# Nanobody design against an Enterococcus asini RelE/StbE toxin

The target is a RelE/StbE family addiction module toxin from Enterococcus asini.

Target sequence: MATIATSYTPFIATFFTKPTEETKLLDFIQTKLPIYVAQRSPKIKPVAGSQHLYELKVHIGADFYRLAYRYESNQIQALYLTKTLRKVHFDREVLRFLRSSS

Starting nanobody, numbered sequentially along the chain: QVKLEESGGGLVQAGGSLRLSCAASGSVSGIFLVGWFRQAPGKEREFVADILRKNGGTYYADSVKGRFTIYRDNYKNTVYLQMNSLKPEDTAVYYCNAFTAKDLRSYWGQGTQVTVSS

Predicted starting complex, target first:
Amino acid sequence: MATIATSYTPFIATFFTKPTEETKLLDFIQTKLPIYVAQRSPKIKPVAGSQHLYELKVHIGADFYRLAYRYESNQIQALYLTKTLRKVHFDREVLRFLRSSS
Amino acid sequence: QVKLEESGGGLVQAGGSLRLSCAASGSVSGIFLVGWFRQAPGKEREFVADILRKNGGTYYADSVKGRFTIYRDNYKNTVYLQMNSLKPEDTAVYYCNAFTAKDLRSYWGQGTQVTVSS
């Protein structure tokens, strides 16, 4: 079975200022997210119907977030994290963020 | 891989209306967010409105809210900006932008001039 590589953007790397939350986020991306992807977890949903952008809810500390990532060619790149949990608002927020960063 | 052509700009008197069109061609299935930006001489490009491909959800800059309407015709791969109650401060070159999720890139049109005279 092909190994899924992981990476993340500077936005993800600096999202949390506290080491505890930062470590939990990066560990999730590097160790747990590939497992969810490989298992086709039902927790994963496409961003705006994309075949390339996906998201899932993640619990970090006391709060829930939605994490957006790109998945292509057995590579995961974490792109965006937010406390915006309503799906229609999240999809727009992600796409507008990525547009402004491009 | 995506080509955008704007049209519909021109000269109009204050209070008038124009409709801009942005026709997309090429790999259009990967487009997820289409929007309009504008740039007046000596100013930075500013956001006007955008529309989400999947559900048609729209968003507007405060300066145009209630006067401009963005909508799309999925059959024609075209996004429109209806501009009503035009003011001299709306004078700018208007650019269409399409954002694709596959390569995380924006594509820009060449722009169409809108001039609103008093």

Every structure and binding effect described here is a computed prediction, and none has been measured.

## The CDR loops and the target's helical face

The first trial is G30S, at a CDR1 glycine that has no stable contact with the target. The replacement is predicted to be harmless, with no real gain. Serine does not engage the target either, and the starting design remains the parent sequence.

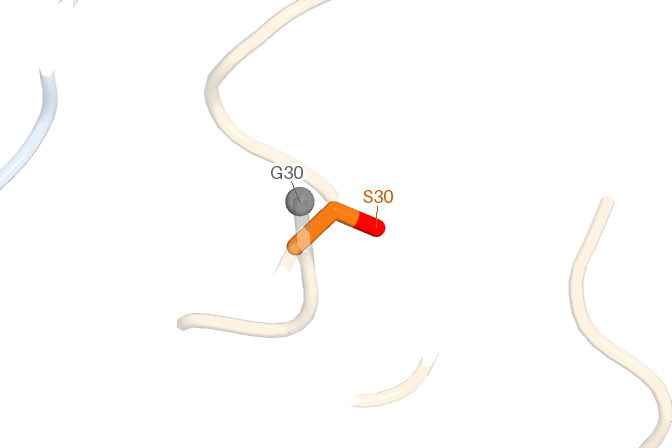
G30S, with no target residue near enough to draw; close-ups show the old side chain in gray, the new one in orange and target residues in blue. In every panel, a dashed line is a polar contact in that particular model; the text follows the consensus of the predictions, so the two can differ.

D50F/G57R/S106Y alters CDR2 and CDR3. Binder D50 forms salt bridges with R96 and R99 on a target helix, G57 grazes target R92, and S106 hydrogen-bonds to target S102. The combination is expected to reduce affinity sharply and is dropped. No reliable binding mode emerges. Removing an acid and adding an arginine beside an arginine-rich surface probably both hurt, though neither is tested alone.

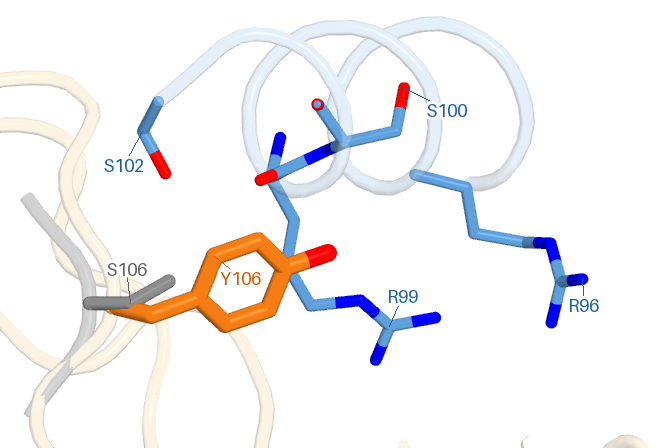
S106Y, overlaid on the parent's pose, with target R96, R99, S100 and S102.

In G30S/K54G/R105K, only CDR2's K54 reaches the target, brushing loop residues A48 and G49. This set is expected to enhance affinity and becomes the parent sequence. None of the new residues makes a lasting contact, but binder L52 now rests against target L95. Glycine may let CDR2 settle closer. G30S did little alone, and the effects of K54G and R105K cannot be separated.

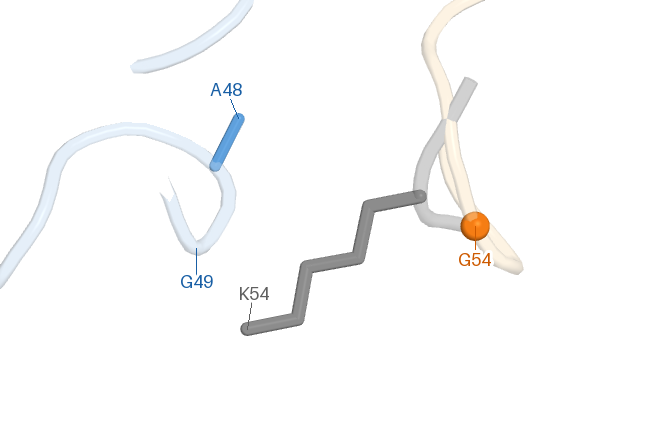
K54G beside target A48 and G49.

D50Y/F99Q/K102S replaces the acid paired with target R96 and R99, along with two CDR3 residues. Binder F99 lies against target L95, L98 and R99, while K102 leans on target H52 and hydrogen-bonds to the backbone side of its contact with target R70. The trial is predicted to be very harmful, and the parent stays. The complex can no longer be placed with confidence, plausibly because charge pairing and hydrophobic burial are given up together.

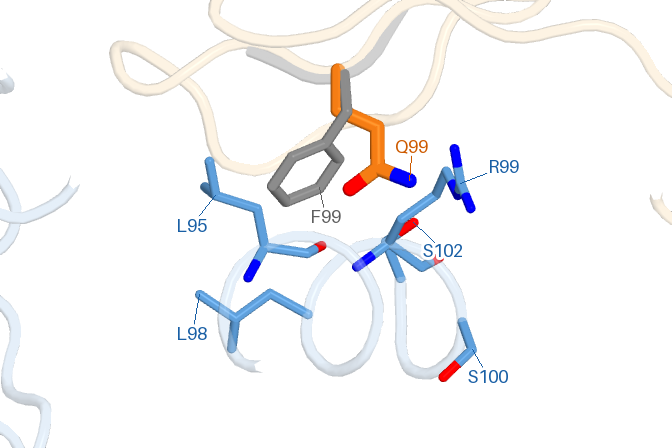
F99Q, superimposed on the parent's pose, near target L95, L98, R99 and S102.

## CDR3 between the target's strands and helix

G54S/L104A changes a CDR2 glycine with no steady contact and a CDR3 leucine that sits against target strand residues L53 and R70. The pair is expected to reduce affinity greatly and is not kept. The resulting pose is uncertain. Position 54 has already accommodated lysine, so the likelier cause is that alanine is too short to cover the strand surface.

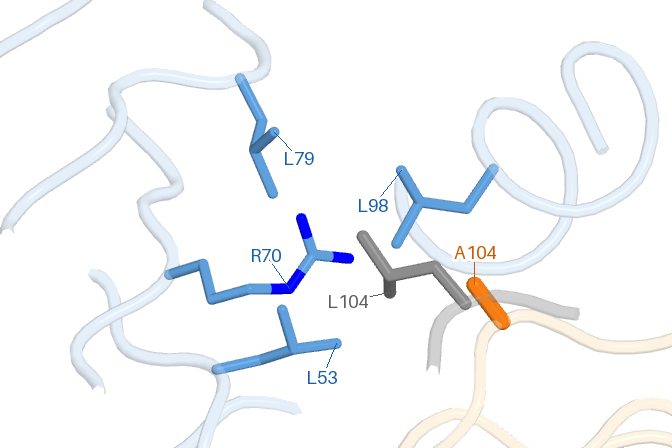
L104A with target L53, R70, L79 and L98.

K102R exchanges the lysine that contacts target H52 and R70 for another long, basic residue. Predicted affinity is essentially unchanged, so the parent keeps lysine. Arginine still rests on H52, and the backbone hydrogen bond involving R70 disappears at no evident cost.

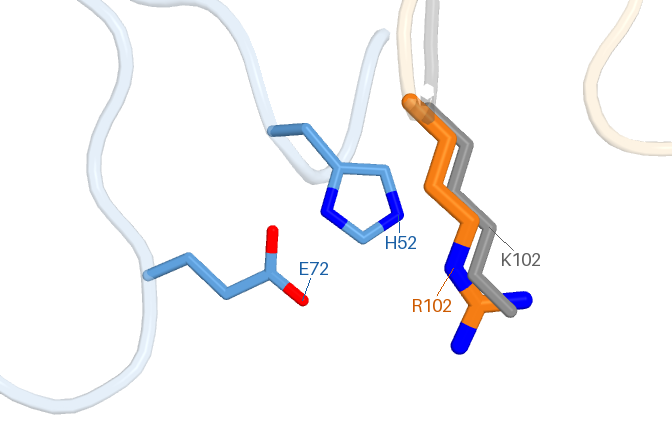
K102R near target H52 and E72.

G35S/N97E/F99L surrounds target R99, which binder G35 and N97 touch lightly and binder F99 packs against, together with target L95 and L98. The prediction is that this set is strongly harmful, and it is discarded. It yields no dependable pose. Leucine may fill the space less well than a flat ring, or the other replacements may disturb the nanobody's core; any attraction between E97 and the arginine does not compensate.

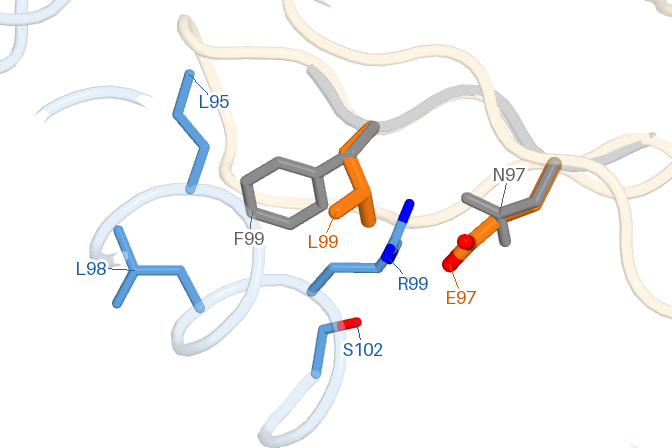
F99L and N97E, laid onto the parent's pose, with target L95, L98, R99 and S102.

L33M/F99Y makes conservative replacements on the same helix. CDR1's L33 contacts target L95, R96 and R99, and F99 covers the adjoining patch that includes target L98. A large reduction in affinity is expected, and the parent is retained. The model finds no convincing arrangement. A snug fit might leave no room for tyrosine's hydroxyl or methionine's longer chain, but either could be responsible.

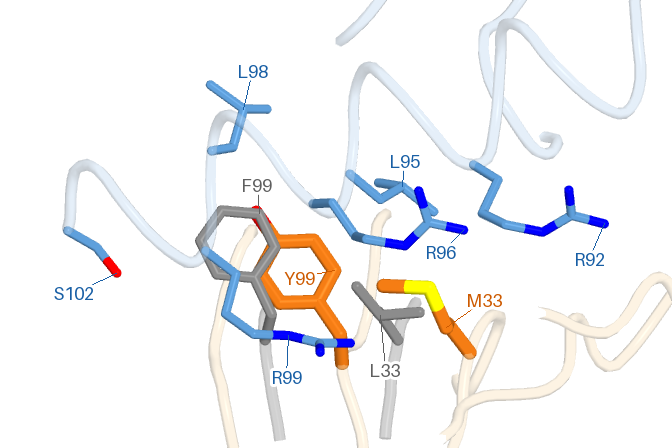
F99Y and L33M with target R92, L95, R96, L98 and R99.

L52R/F99Y/A101Y involves binder L52, which rests on target L95, the helix-facing F99, and A101, which sits against target L53. These replacements are predicted to be highly harmful and are left behind. Again the binding mode is unresolved. Arginine brings charge to a hydrophobic contact and Y101 adds bulk where a methyl group fits, while F99Y is shared with the previous trial.

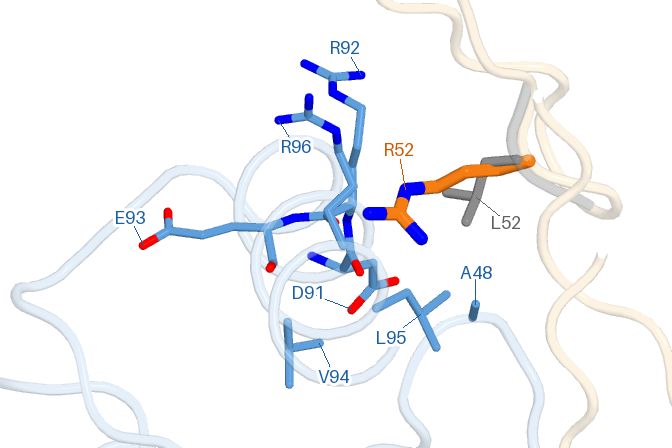
L52R, overlaid on the parent's pose, near target A48, D91, R92, L95 and R96.

## CDR1 and the target loop around G49

F32S/D50Q/D103K removes a CDR1 ring that spans target A48, G49, S50 and L95. It also neutralizes the acid facing target R96 and R99 and reverses the charge of binder D103, which just reaches target R70. Affinity is expected to fall steeply, so the parent stands. No trustworthy pose remains. Lost hydrophobic cover and extra positive charge against a basic surface are both plausible causes.

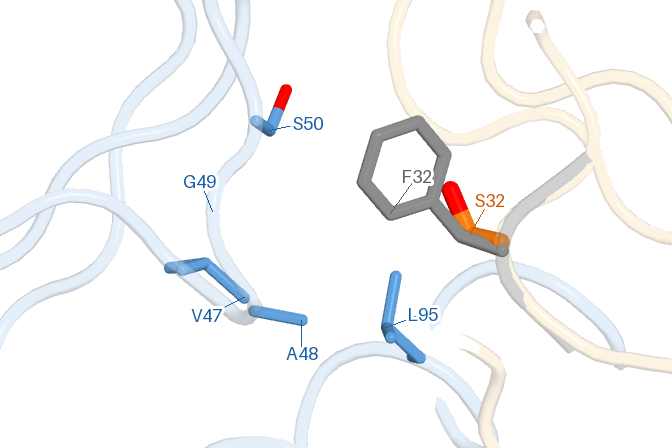
F32S, superimposed on the parent's pose, with target V47, A48, G49, S50 and L95.

F32L changes only that ring, which bridges the target's A48–S50 loop and L95. The replacement is expected to enhance affinity greatly and is carried into the parent sequence. Leucine keeps the contacts with S50 and L95 but withdraws from A48 and G49, and binder R53 gains a hydrogen bond to the backbone of target G49. A smaller side chain that is still hydrophobic probably relieves crowding against the loop.

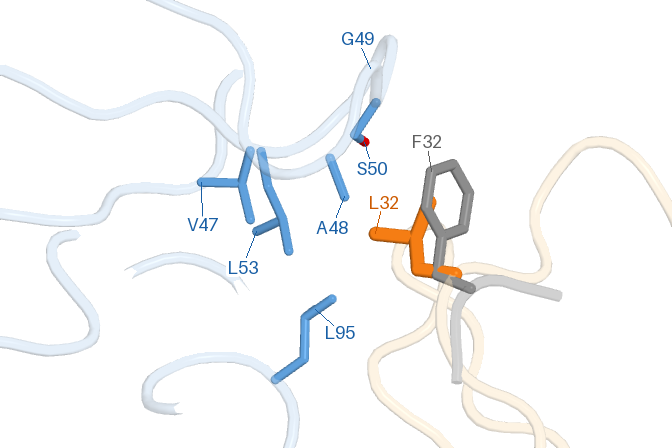
F32L among target V47, A48, G49, S50, L53 and L95.

K102R is tried again in this new parent, where the lysine still contacts target H52 and R70. It is predicted to be harmless but no more helpful than before, and is not adopted. This time arginine preserves both the H52 packing and the backbone hydrogen bond, suggesting that either long, basic side chain serves.

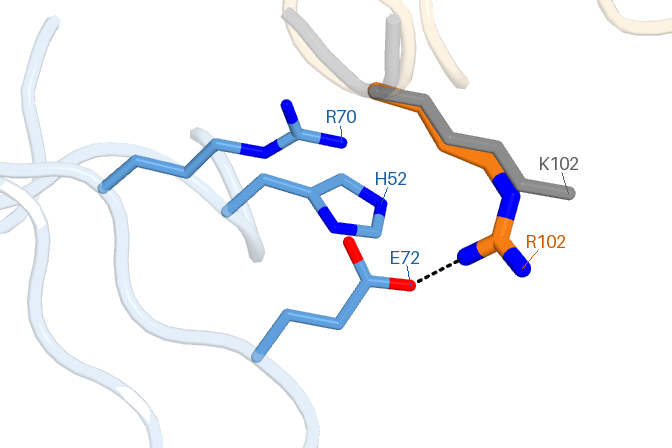
K102R with target H52, R70 and E72.

## Binder positions 33 and 57 along the helix

L33I/G57S/K102R repeats that replacement with two others. Binder L33 lies across target L95, R96 and R99, and G57 now has a backbone hydrogen bond with target R92. Little change in affinity is expected, and the parent carries on. I33 retains only L95, S57 hydrogen-bonds to R92, and R102 keeps the lysine's contacts. Binder R53 loses its bond to target G49. Small gains and losses may cancel.

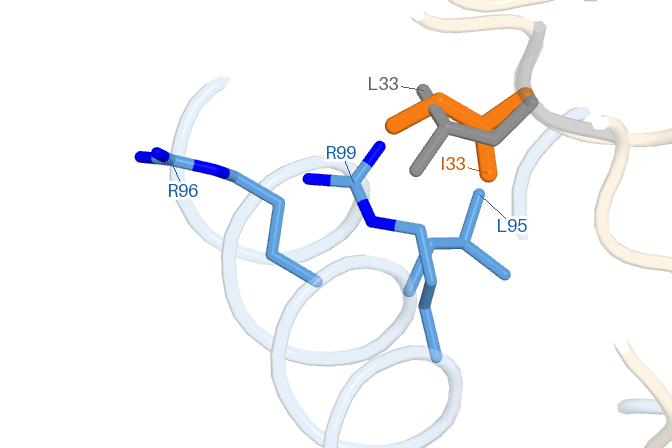
L33I beside target L95, R96 and R99.

L33S/D50T/A101S puts small hydroxyl-bearing residues in place of the helix-packing L33, the A101 that meets target L53, and D50, whose salt bridges in this parent reach target R92, R96 and R99. The trial is predicted to be severely harmful and is set aside. The nanobody has no well-defined placement. Hydroxyl groups presumably substitute poorly for both nonpolar packing and a full negative charge.

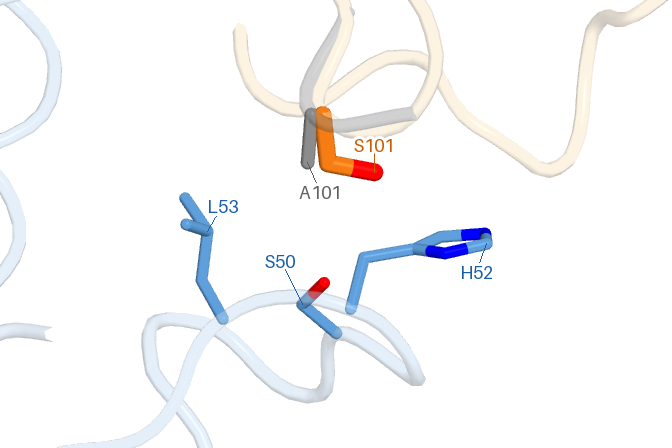
A101S, laid onto the parent's pose, with target S50, H52 and L53.

L33I/G57S revisits the leucine on target L95, R96 and R99 and the glycine bonded to target R92, this time leaving K102 alone. The pair is predicted to be harmless, without displacing the parent. Isoleucine again contacts only L95, while serine keeps the backbone bond to R92 and also bonds through its side chain. That interaction may offset isoleucine's narrower reach.

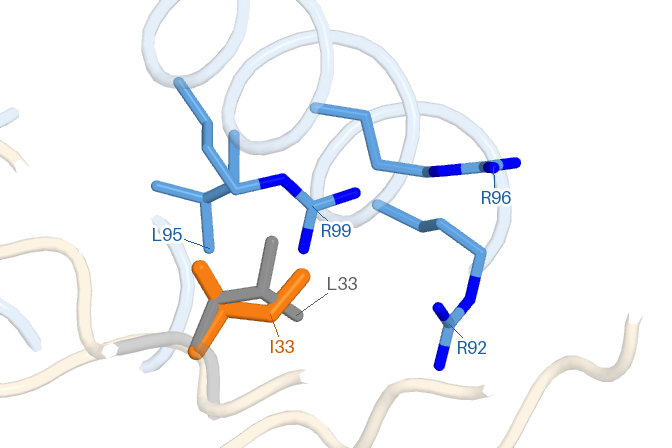
L33I with target R92, L95, R96 and R99.

L33P/D50V/G57L changes the binder's L33 packing, D50 salt bridges and G57 backbone contact, all on the target's R92–R99 stretch. This is expected to reduce affinity drastically, and none of it is kept. No credible pose is found. Proline may distort CDR1, and neither valine nor leucine offers the arginines a polar side chain.

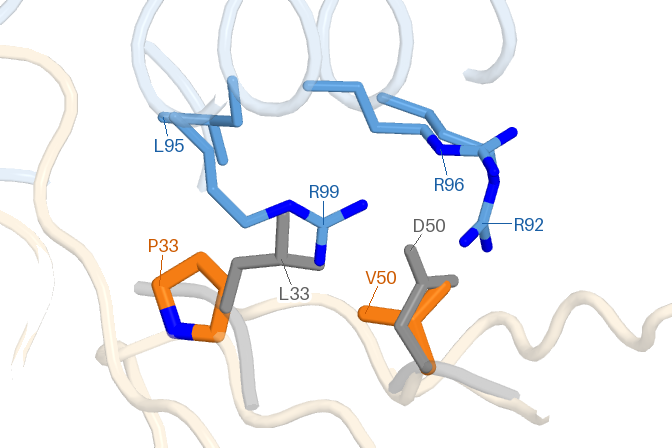
L33P and D50V, overlaid on the parent's pose, with target R92, L95, R96 and R99.

L33V shortens the side chain that spans target L95, R96 and R99. On its own it is predicted to be very harmful, so leucine stays. Valine reaches only R99, and the losses spread: binder D50 parts from target R96, binder F99 from target L95, and binder R53 from target G49. Since isoleucine keeps L95 and is tolerated alongside G57S, position 33 probably needs enough nonpolar bulk to seat the neighboring contacts.

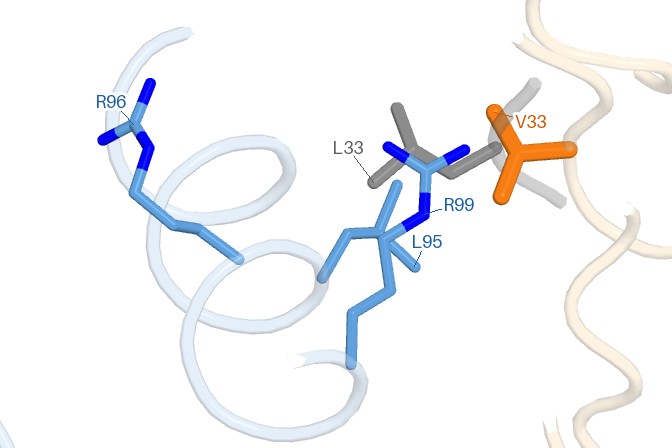
L33V against target L95, R96 and R99.

L33D/G35V/L104Y alters that same leucine, the glycine grazing target R99, and L104, which here contacts target L53, R70 and L79. A major reduction in affinity is expected, and the parent is unchanged.

Many new contacts nevertheless form. D33 touches target L95 and pairs with target R99, which also packs against binder V35 and hydrogen-bonds to binder N97. Y104 trades target L79 for L98, and binder Y59 bonds to the backbone of target V88. However, binder F37 and D50 both lose R99, and binder K102 loses its bond with target R70. The new partners seem to draw R99 out of a better arrangement while placing a charge beside hydrophobic L95.

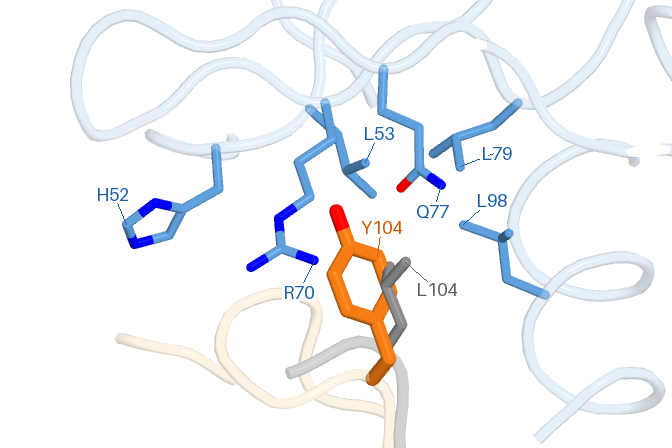
L104Y with target H52, L53, R70, Q77, L79 and L98.

G57S/T100S combines a replacement at the glycine whose backbone bonds to target R92 with one at a CDR3 threonine lacking stable target contacts. The pair is predicted to be helpful and becomes the parent sequence. S57 hydrogen-bonds to R92, S100 stays clear of the target, and binder R53 loses its bond to target G49, which appears dispensable. The serine–arginine bond may count for more with L33 intact, but an indirect effect of T100S on CDR3 is also possible.

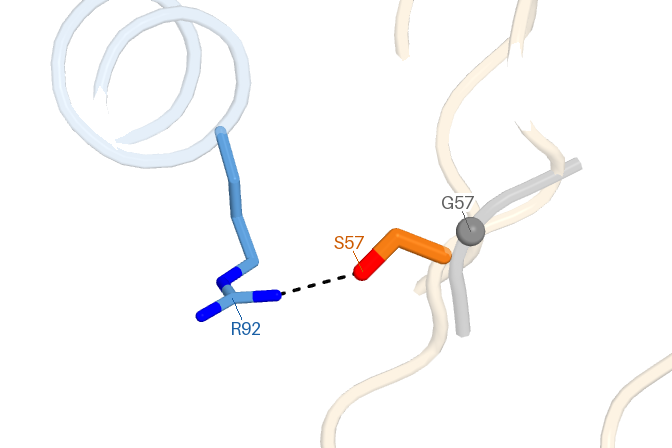
G57S beside target R92.

## The interface as a whole

The best design carries G30S/F32L/K54G/G57S/T100S/R105K. It has a confidently predicted interface and is expected to enhance affinity greatly over the starting nanobody.

Its sequence is: QVKLEESGGGLVQAGGSLRLSCAASGSVSSILLVGWFRQAPGKEREFVADILRGNGSTYYADSVKGRFTIYRDNYKNTVYLQMNSLKPEDTAVYYCNAFSAKDLKSYWGQGTQVTVSS

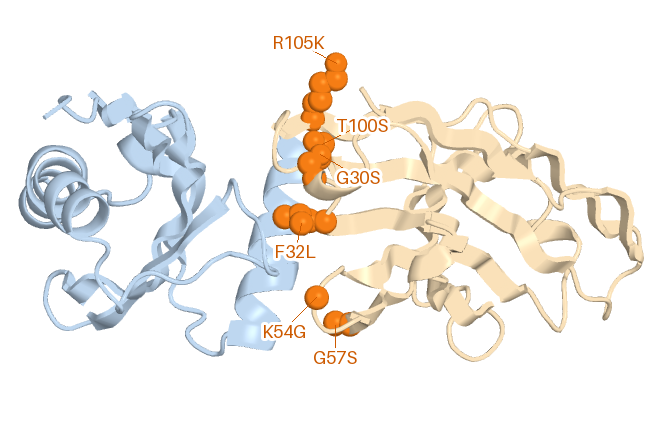
The final complex, with the target in pale blue, the binder in pale orange and side chains that differ from the start as orange spheres.

The predictions favor close hydrophobic packing around target L95, supplied by binder L32, L33, L52 and F99. Size matters here. Leucine is much preferred to phenylalanine at position 32, while position 33 favors leucine, tolerates isoleucine alongside G57S, and suffers with valine. Phenylalanine is the safest choice at 99, although it was only ever replaced in combination.

The target's helical arginines call for an acid at binder position 50, pairing with target R96 and R99, with binder Y59 and F37 packed against them. Every variant lacking D50 is predicted to bind far worse, though each carries other replacements. Serine at binder position 57 suits target R92.

On the neighboring strands and loops, the predictions favor a small A101 against target L53, L104 against target R70 and L79, and lysine or arginine at 102 against target H52. Binder S106 adds a hydrogen bond to target S102. They argue against putting polar or charged groups into the hydrophobic patch, adding positive charge opposite the arginines, or gaining new contacts with target R99 at the expense of binder D50 and F37.